# Designing a minibinder against a Rothia antitoxin VbhA domain

This site poses the problem of covering greasy leucine and aromatic side chains while accommodating the acids and bases around them. The target was an antitoxin VbhA domain-containing protein from Rothia, possibly one domain of the full protein, and the binder was a helical minibinder of 87 residues. All structures and outcomes here were predicted by a model, and none was measured.

Target sequence: MSQSDMFDLDKRWPDLFDRLDPAQRRSVIQTLASSWLEGDRPDREDVKDFVDLSCGVISEEEYSRRSLEKARRIEAKNKAEKLS

Starting binder: SLRAQLRRLARRFVREYAEFGPELDEEFLEELQRDFPREARKIIREFFDDDDDDDEEEEEEAKQQLNAALFGFRQRLRKVLRERRRQ

Co-folded model of the target and the binder:
């Protein structure tokens, strides 16, 4: 019910942040807080992909591919609603 | 160089997202293309305007700032697509 302040994001999904060193962790938290201030509400999948990019588990190209797939899923839902 | 990498990523990002262009406001796409290079320059200025010669540590921090800008732009595109769904 109550929304935590934007600095509790690492407590929402602590398992994702465990792989980050302190500098990476700070950078990720600052990025998510900035996104929050702009009105975005990233979900767990968004945060996981960004963490994977930040710690080098995936390449920038793979991160981009995953991001495009998410956009296409949204577009597919838009099309499904129009076809009814 | 890092600046060249940022420019290349920005152009690729805009090109990849242009497939959604007919369904996005043309003005939003133009702002994205215009604002992405400016955001990259801001990151470079914050991390490379000091007279610090510690290149390895600064390069890694700049890479993380590049990733942060990329995250923000991709989240913004998806937010616009979600909002268009209500129309």
């Amino acid at each position: 019910m109550s929304q935590s302040d934007m600095f509790d994001l690492d407590k929402r999904w602590p398992d994702l942040f465990d792989r980050l060193d302190p500098a990476q962790r700070r950078s990720v938290i600052q990025t998510l807080a900035s996104s929050w201030l702009e009105g975005d509400r990233p979900d767990r999948e968004d945060v996981k992909d960004f963490v994977d990019l930040s710690c080098g588990v995936i390449s920038e190209e793979e991160y981009s591919r995953r991001s495009l797939e998410k956009a296409r899923r949204i577009e597919a839902k838009n099309k499904a609603e129009k076809l009814s | 160089s890092l600046r060249a990498q940022l420019r290349r990523l920005a152009r690729r990002f805009v090109r990849e997202y242009a497939e959604f262009g007919p369904e996005l406001d043309e003005e939003f796409l133009e702002e994205l293309q215009r604002d992405f290079p400016r955001e990259a320059r801001k990151i470079i200025r914050e991390f490379f305007d000091d007279d610090d010669d510690d290149d390895e540590e600064e390069e890694e921090e700049a890479k993380q700032q590049l990733n942060a800008a990329l995250f923000g732009f991709r989240q913004r595109l998806r937010k616009v697509l979600r909002e268009r769904r209500r129309q």

Each round mutated the parent sequence, meaning the best binder so far, and was judged against it.

Round 1. F71->T, in the binder's third helix, made predicted affinity fall sharply. The phenylalanine had nestled among target T31, L32, P42 and F50, a largely nonpolar patch. With threonine, the model could not place the binder reliably. A small, polar, branched side chain probably could not fill the space left by the ring.

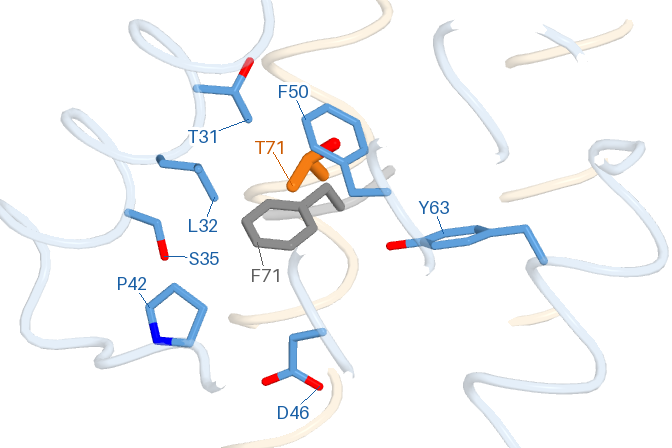
F71->T is laid onto the parent's pose near target T31, L32, P42 and F50, with the old side chain gray, the new one orange and target residues blue. Only one of the repeated predictions is pictured each time, with dashes for its possible hydrogen bonds; only those that persist from model to model count as bonds in the text.

Round 2. K79->Q/R84->H, both in the third helix, left predicted affinity about level. Binder K79 had hydrogen-bonded to the backbone of target E38, whereas glutamine only grazed that region. Binder R84 had merely brushed target E75, and histidine found no lasting partner. Neither positive charge appeared essential, and the parent stayed.

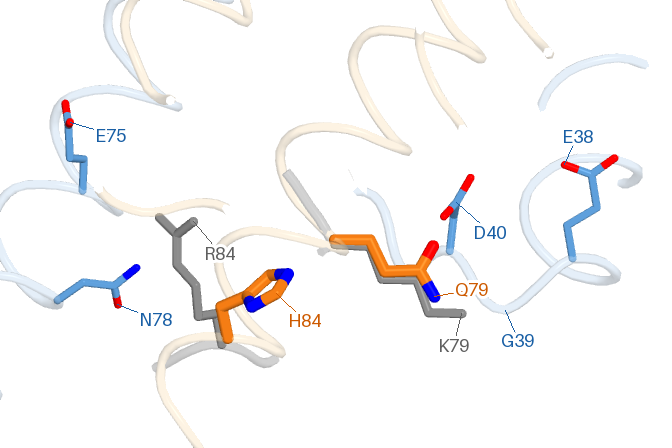
K79->Q/R84->H is shown with target E38, G39, D40, E75 and N78.

Round 3. With R12->D in the first helix, predicted affinity hardly moved. The arginine's salt bridge to target E60 disappeared, and the aspartate made no persistent contact. Even a charge reversal was tolerated, perhaps because an exposed ion pair gains little over contact with water. The mutation was not kept.

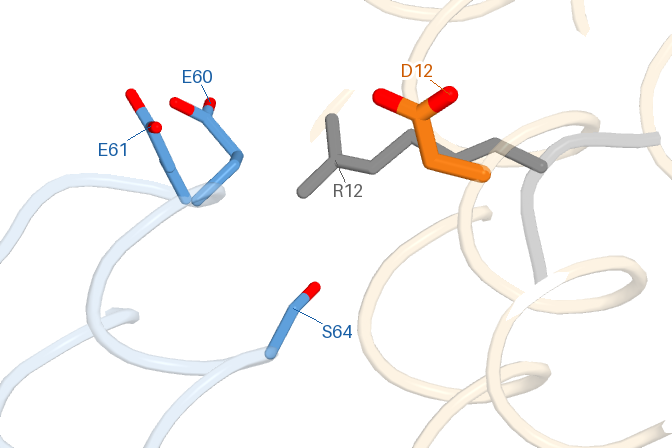
R12->D is shown beside target E60, E61 and S64.

Round 4. Predicted affinity was essentially unchanged by E19->Q, also in the first helix. A salt bridge with target R72 became a hydrogen bond to the same residue. The neutral amide apparently served as well as the acid, but gave no reason to replace the parent.

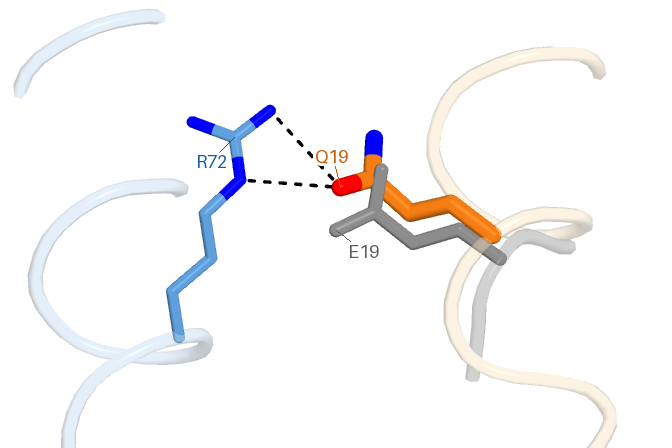
E19->Q is shown with target R72.

Round 5. R85->Y, near the end of the third helix, produced no clear change in predicted affinity. The arginine had paired with target E81 and lain against N78, but also sat near the positive K77. Tyrosine instead rested along target N78, K79 and K82. Losing an attraction and a repulsion together may have evened out, and R85 remained.

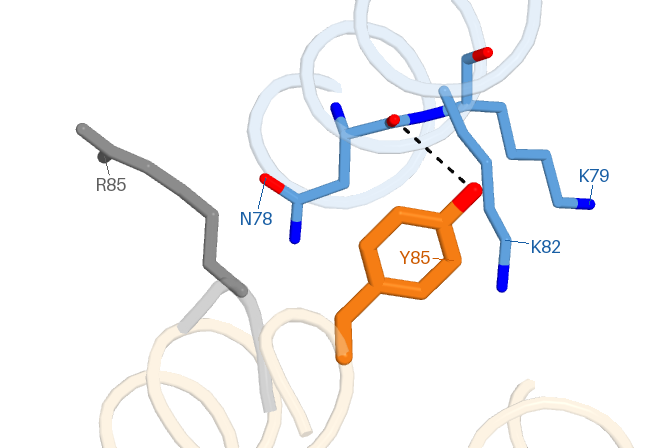
R85->Y is shown near target N78, K79 and K82, with the old binder laid onto the new pose.

Round 6. R12->L gave much the same predicted affinity as the parent. Leucine exchanged the salt bridge with target E60 for contact with target E61. Base, acid and hydrocarbon had now performed alike here, suggesting that this position contributed little. The arginine stayed.

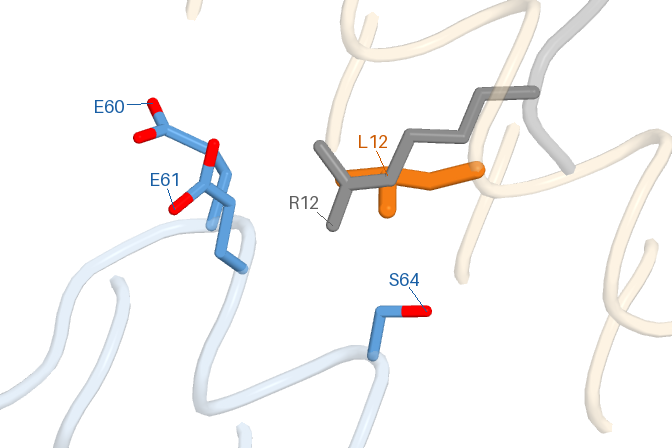
R12->L is shown with target E60, E61 and S64.

Round 7. After R84->Y, predicted affinity held steady. The tyrosine hydrogen-bonded to target K82, where arginine had only skimmed target E75, but this peripheral bond brought no evident benefit and was not retained. The hydrogen bond from binder Q75 to target D40 vanished, as it had in rounds 3 to 6, so it too looked dispensable.

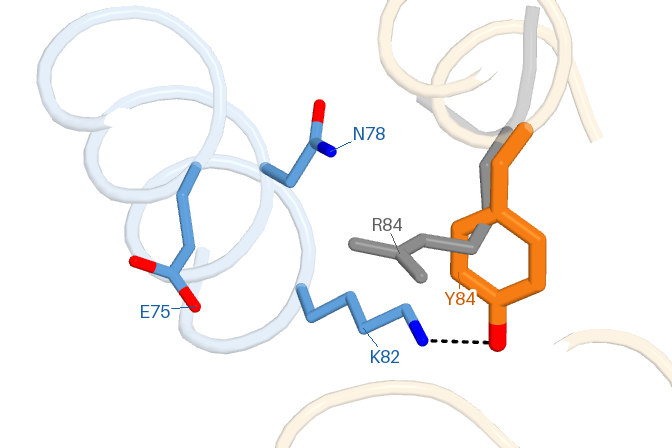
R84->Y is shown near target E75, N78 and K82.

Round 8. L9->T/L70->P sent predicted affinity far lower. Binder L9, in the first helix, had touched target E60, and binder L70, in the third, had leaned on target Y63. The variant had no trustworthy bound arrangement. Proline lacks a backbone amide hydrogen and could have distorted the helix beside binder F71, making it the likelier cause, although neither mutation was tested alone.

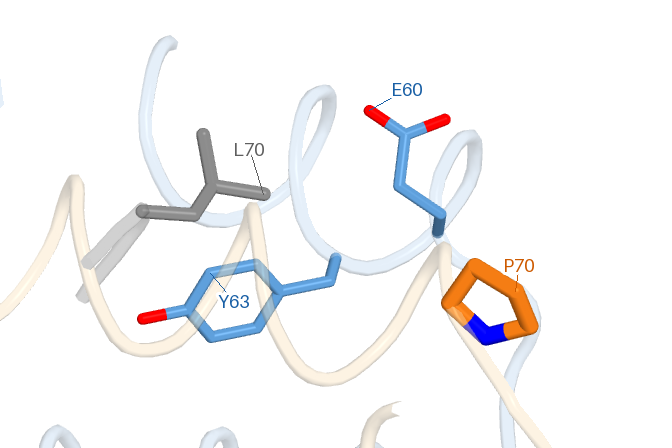
L70->P is laid onto the parent's pose beside target E60 and Y63.

Round 9. E23->H/R85->M neither raised nor lowered predicted affinity appreciably. In the loop after the first helix, histidine replaced an acid uncomfortably near target E75 and hydrogen-bonded to that residue. Methionine kept contact with target N78 but gave up the salt bridge to target E81. The effects may have cancelled or both been small, and the parent stood.

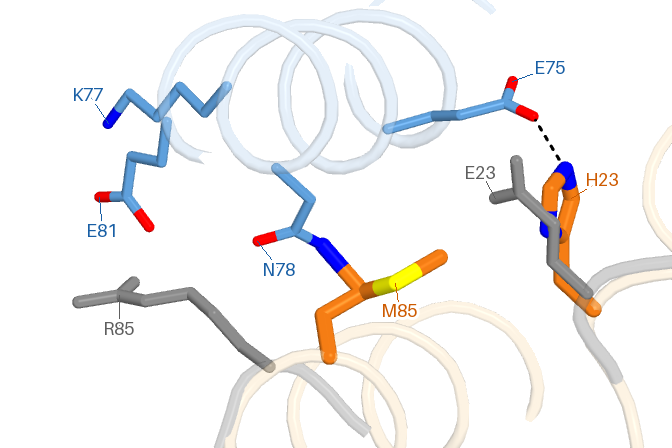
E23->H/R85->M is shown with target E75, K77, N78 and E81.

Round 10. L9->F, in the first helix, left predicted affinity roughly where it was. Leucine had rested against target E60, while the larger ring made no consistent contact, and it was not adopted. That this contact could go so cheaply added to the suspicion of the proline in round 8.

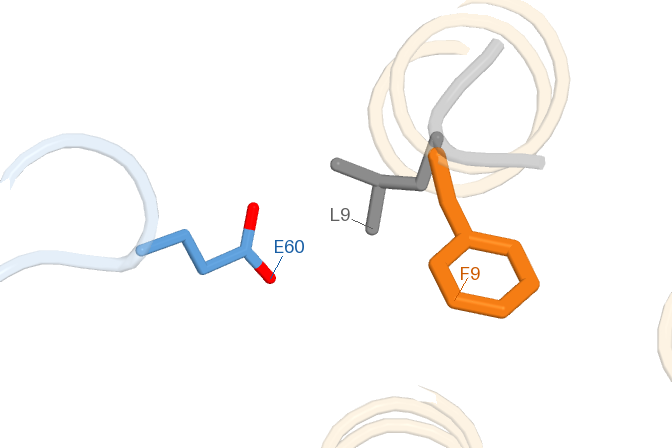
L9->F is shown near target E60.

Round 11. With R74->V, in the third helix, predicted affinity rose substantially. Arginine had stretched across target Y63, S64 and S67, hydrogen-bonding to S64. Valine kept only Y63 and S67, and the binder settled into a different position. Binder L9, E16 and E19 lost their contacts, while binder R7 paired with target E38, binder R41 paired with target E60, and binder L29 met target L68. A compact nonpolar group plausibly allowed a fit that the long, charged arginine had obstructed. This variant became the parent sequence.

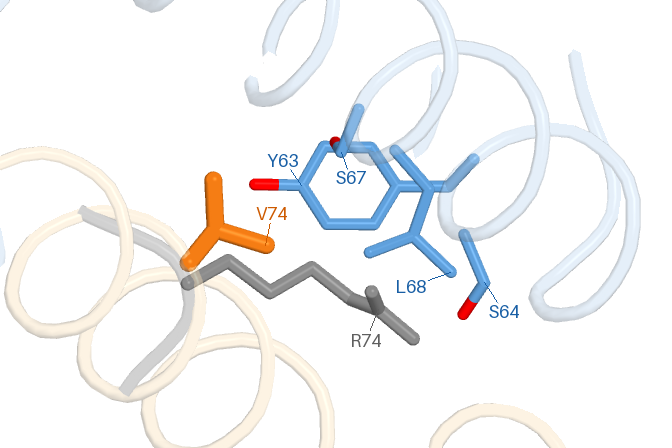
R74->V is shown with target Y63, S64, S67 and L68.

Round 12. Predicted affinity fell steeply with R41->I/L70->I. In the second helix, isoleucine could not maintain the salt bridge to target E60. At position 70, the other isoleucine still touched target Y63 but no longer E60. The binder shifted, losing the links from its R7 to target E38 and from its L29 to target L68. Either the missing charge or the altered branching could have undone the fit, and the pair was discarded.

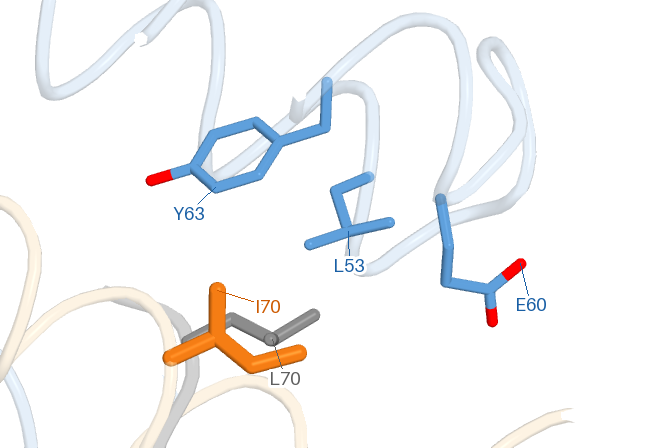
L70->I is shown beside target L53, E60 and Y63.

Round 13. E23->D/F71->M returned a predicted affinity similar to the parent's. The loop aspartate formed a salt bridge with target K79 but lay near the acidic target E75. Methionine preserved the ring's contacts with target L32, P42 and F50, though not with T31 or S35. Unlike threonine, a long nonpolar chain seemed able to occupy this patch, although the aspartate could have masked a cost. Neither was carried forward.

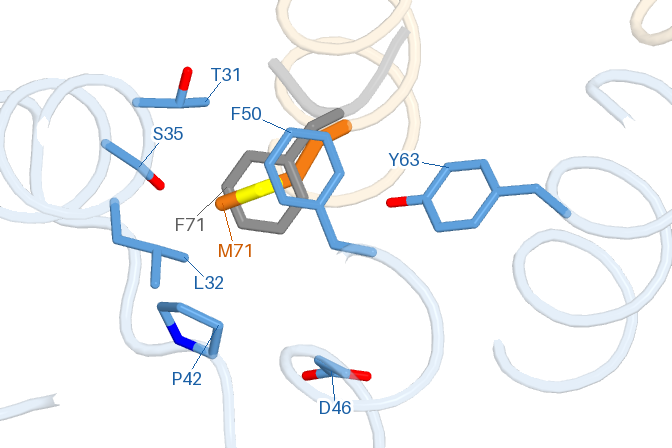
F71->M is shown among target T31, L32, S35, P42 and F50.

Round 14. For N67->R/L77->K, both in the third helix, predicted affinity was much lower. Arginine retained the asparagine's contact with target L53 and added a salt bridge to target E60, while position 77 had no stable partner before or after. The binder moved, and its R7, L29 and R41 lost the contacts gained in round 11. The new arginine may have competed with binder R41 for that acid, but the lysine's role could not be separated. Both were dropped.

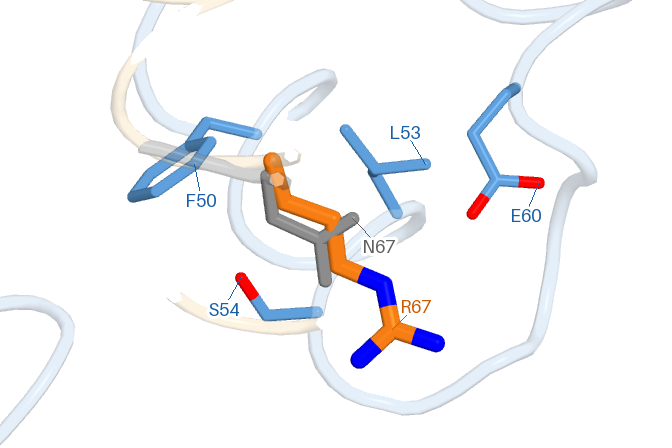
N67->R is shown with target F50, L53, S54 and E60.

Round 15. L66->R, in the third helix, caused a large fall in predicted affinity. Leucine had lain against target E60, yet arginine scarcely reached it despite the complementary charge. The binder again slid, breaking the same R7, L29 and R41 contacts. This isolated mutation suggested that the leucine's shape and nonpolar surface helped seat the binder, so L66 stayed.

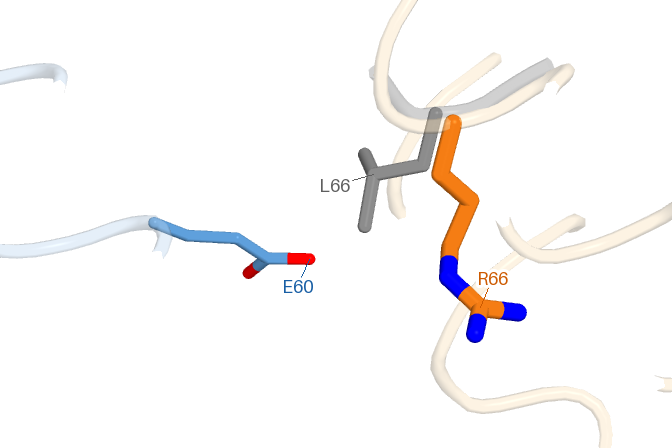
L66->R is shown next to target E60.

Round 16. R7->A/A68->L made predicted affinity plainly lower. Alanine in the first helix removed the salt bridge with target E38. In the third helix, leucine touched target T31 just as alanine had, finding no additional partner for its bulk. The lost ion pair, crowding or both could have been responsible, and the parent was retained.

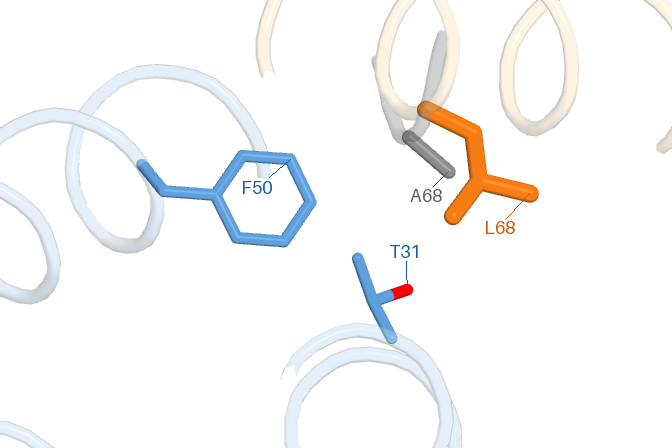
A68->L is shown near target T31 and F50.

Round 17. Predicted affinity rose clearly with Y17->F/F20->L, both in the first helix. Neither position touched the target consistently in the parent or the variant, and the only other difference was that binder F71 lost contact with target S35. The contacts did not explain the gain, though better packing within the binder was one possibility. The mutations entered the parent sequence together.

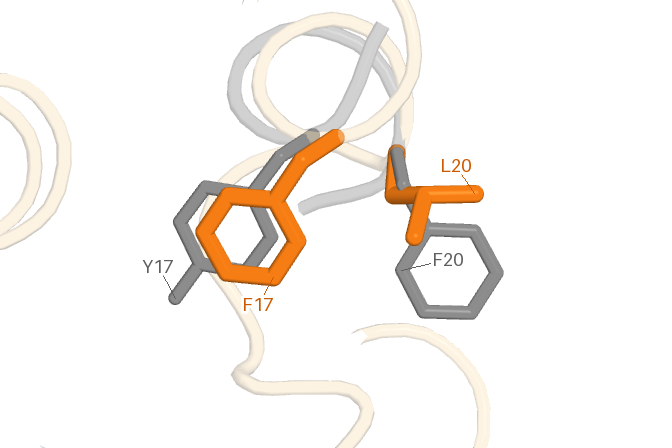
Y17->F/F20->L is shown with no target residue close enough to be drawn.

Round 18. Under R41->M/N67->Q, predicted affinity fell distinctly. Methionine in the second helix lost the salt bridge to target E60, and binder E30 let go of target L68 and R72. Glutamine stayed against target L53 and added a hydrogen bond to its backbone, but the pair was not kept. As in round 12, removing binder R41 accompanied a decline, which pointed to its charge without isolating it.

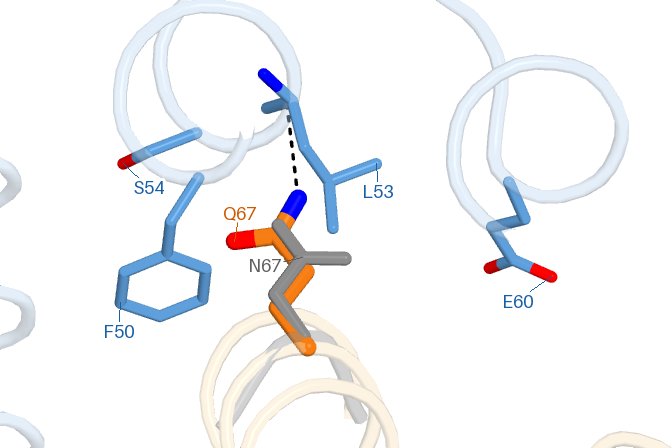
N67->Q is shown with target F50, L53, S54 and E60.

Round 19. L24->R/F71->V left predicted affinity far below the parent's. The loop leucine had touched target E75, but arginine did not engage it. Valine reached target T31 and F50 while losing L32 and P42, and the salt bridges from binder R7 to target E38 and from binder E26 to target R72 broke. Like threonine, valine was probably too short for the patch, though the loop mutation may have contributed.

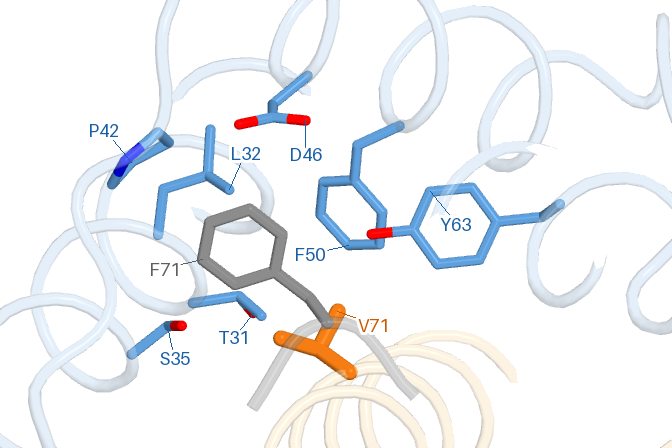
F71->V is shown among target T31, L32, P42 and F50.

The best design was the round 17 variant, carrying Y17->F/F20->L/R74->V. Its predicted affinity was far higher than that of the starting binder, and its interface was modelled with confidence.

Final binder: SLRAQLRRLARRFVREFAELGPELDEEFLEELQRDFPREARKIIREFFDDDDDDDEEEEEEAKQQLNAALFGFVQRLRKVLRERRRQ

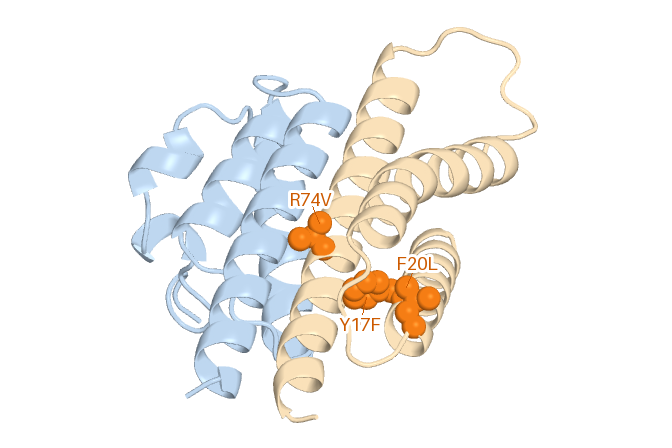
The whole final complex is shown with the target pale blue, the binder pale orange and the side chains that differ from the start as orange spheres.

The predictions favored an interface centered on the binder's third helix. Position 71 called for a large nonpolar side chain reaching target L32, P42 and F50, with phenylalanine retained and methionine apparently tolerated. At position 74, compact valine against target Y63 and S67 was much preferred to arginine. Leucine suited position 66 beside target E60, and leucine at 70, against target Y63, was best left alone.

Around that center, the favored fit placed binder L29 on target L68 and paired binder R7 with target E38, binder R41 with target E60, and binder E26 and E30 with target R72. Support for each of these was indirect, since none was mutated alone. Binder F17 and L20 were favored as a pair, while the substitutions tried at binder positions 12, 19, 84 and 85 made little difference in the starting pose.

The predictions argued against short branched residues at binder position 71, proline within the third helix, and extra arginines at binder position 66 or, less certainly, 67. Above all, they favored preserving the nonpolar fit and its surrounding salt bridges over adding a charge simply because an opposite one lay nearby.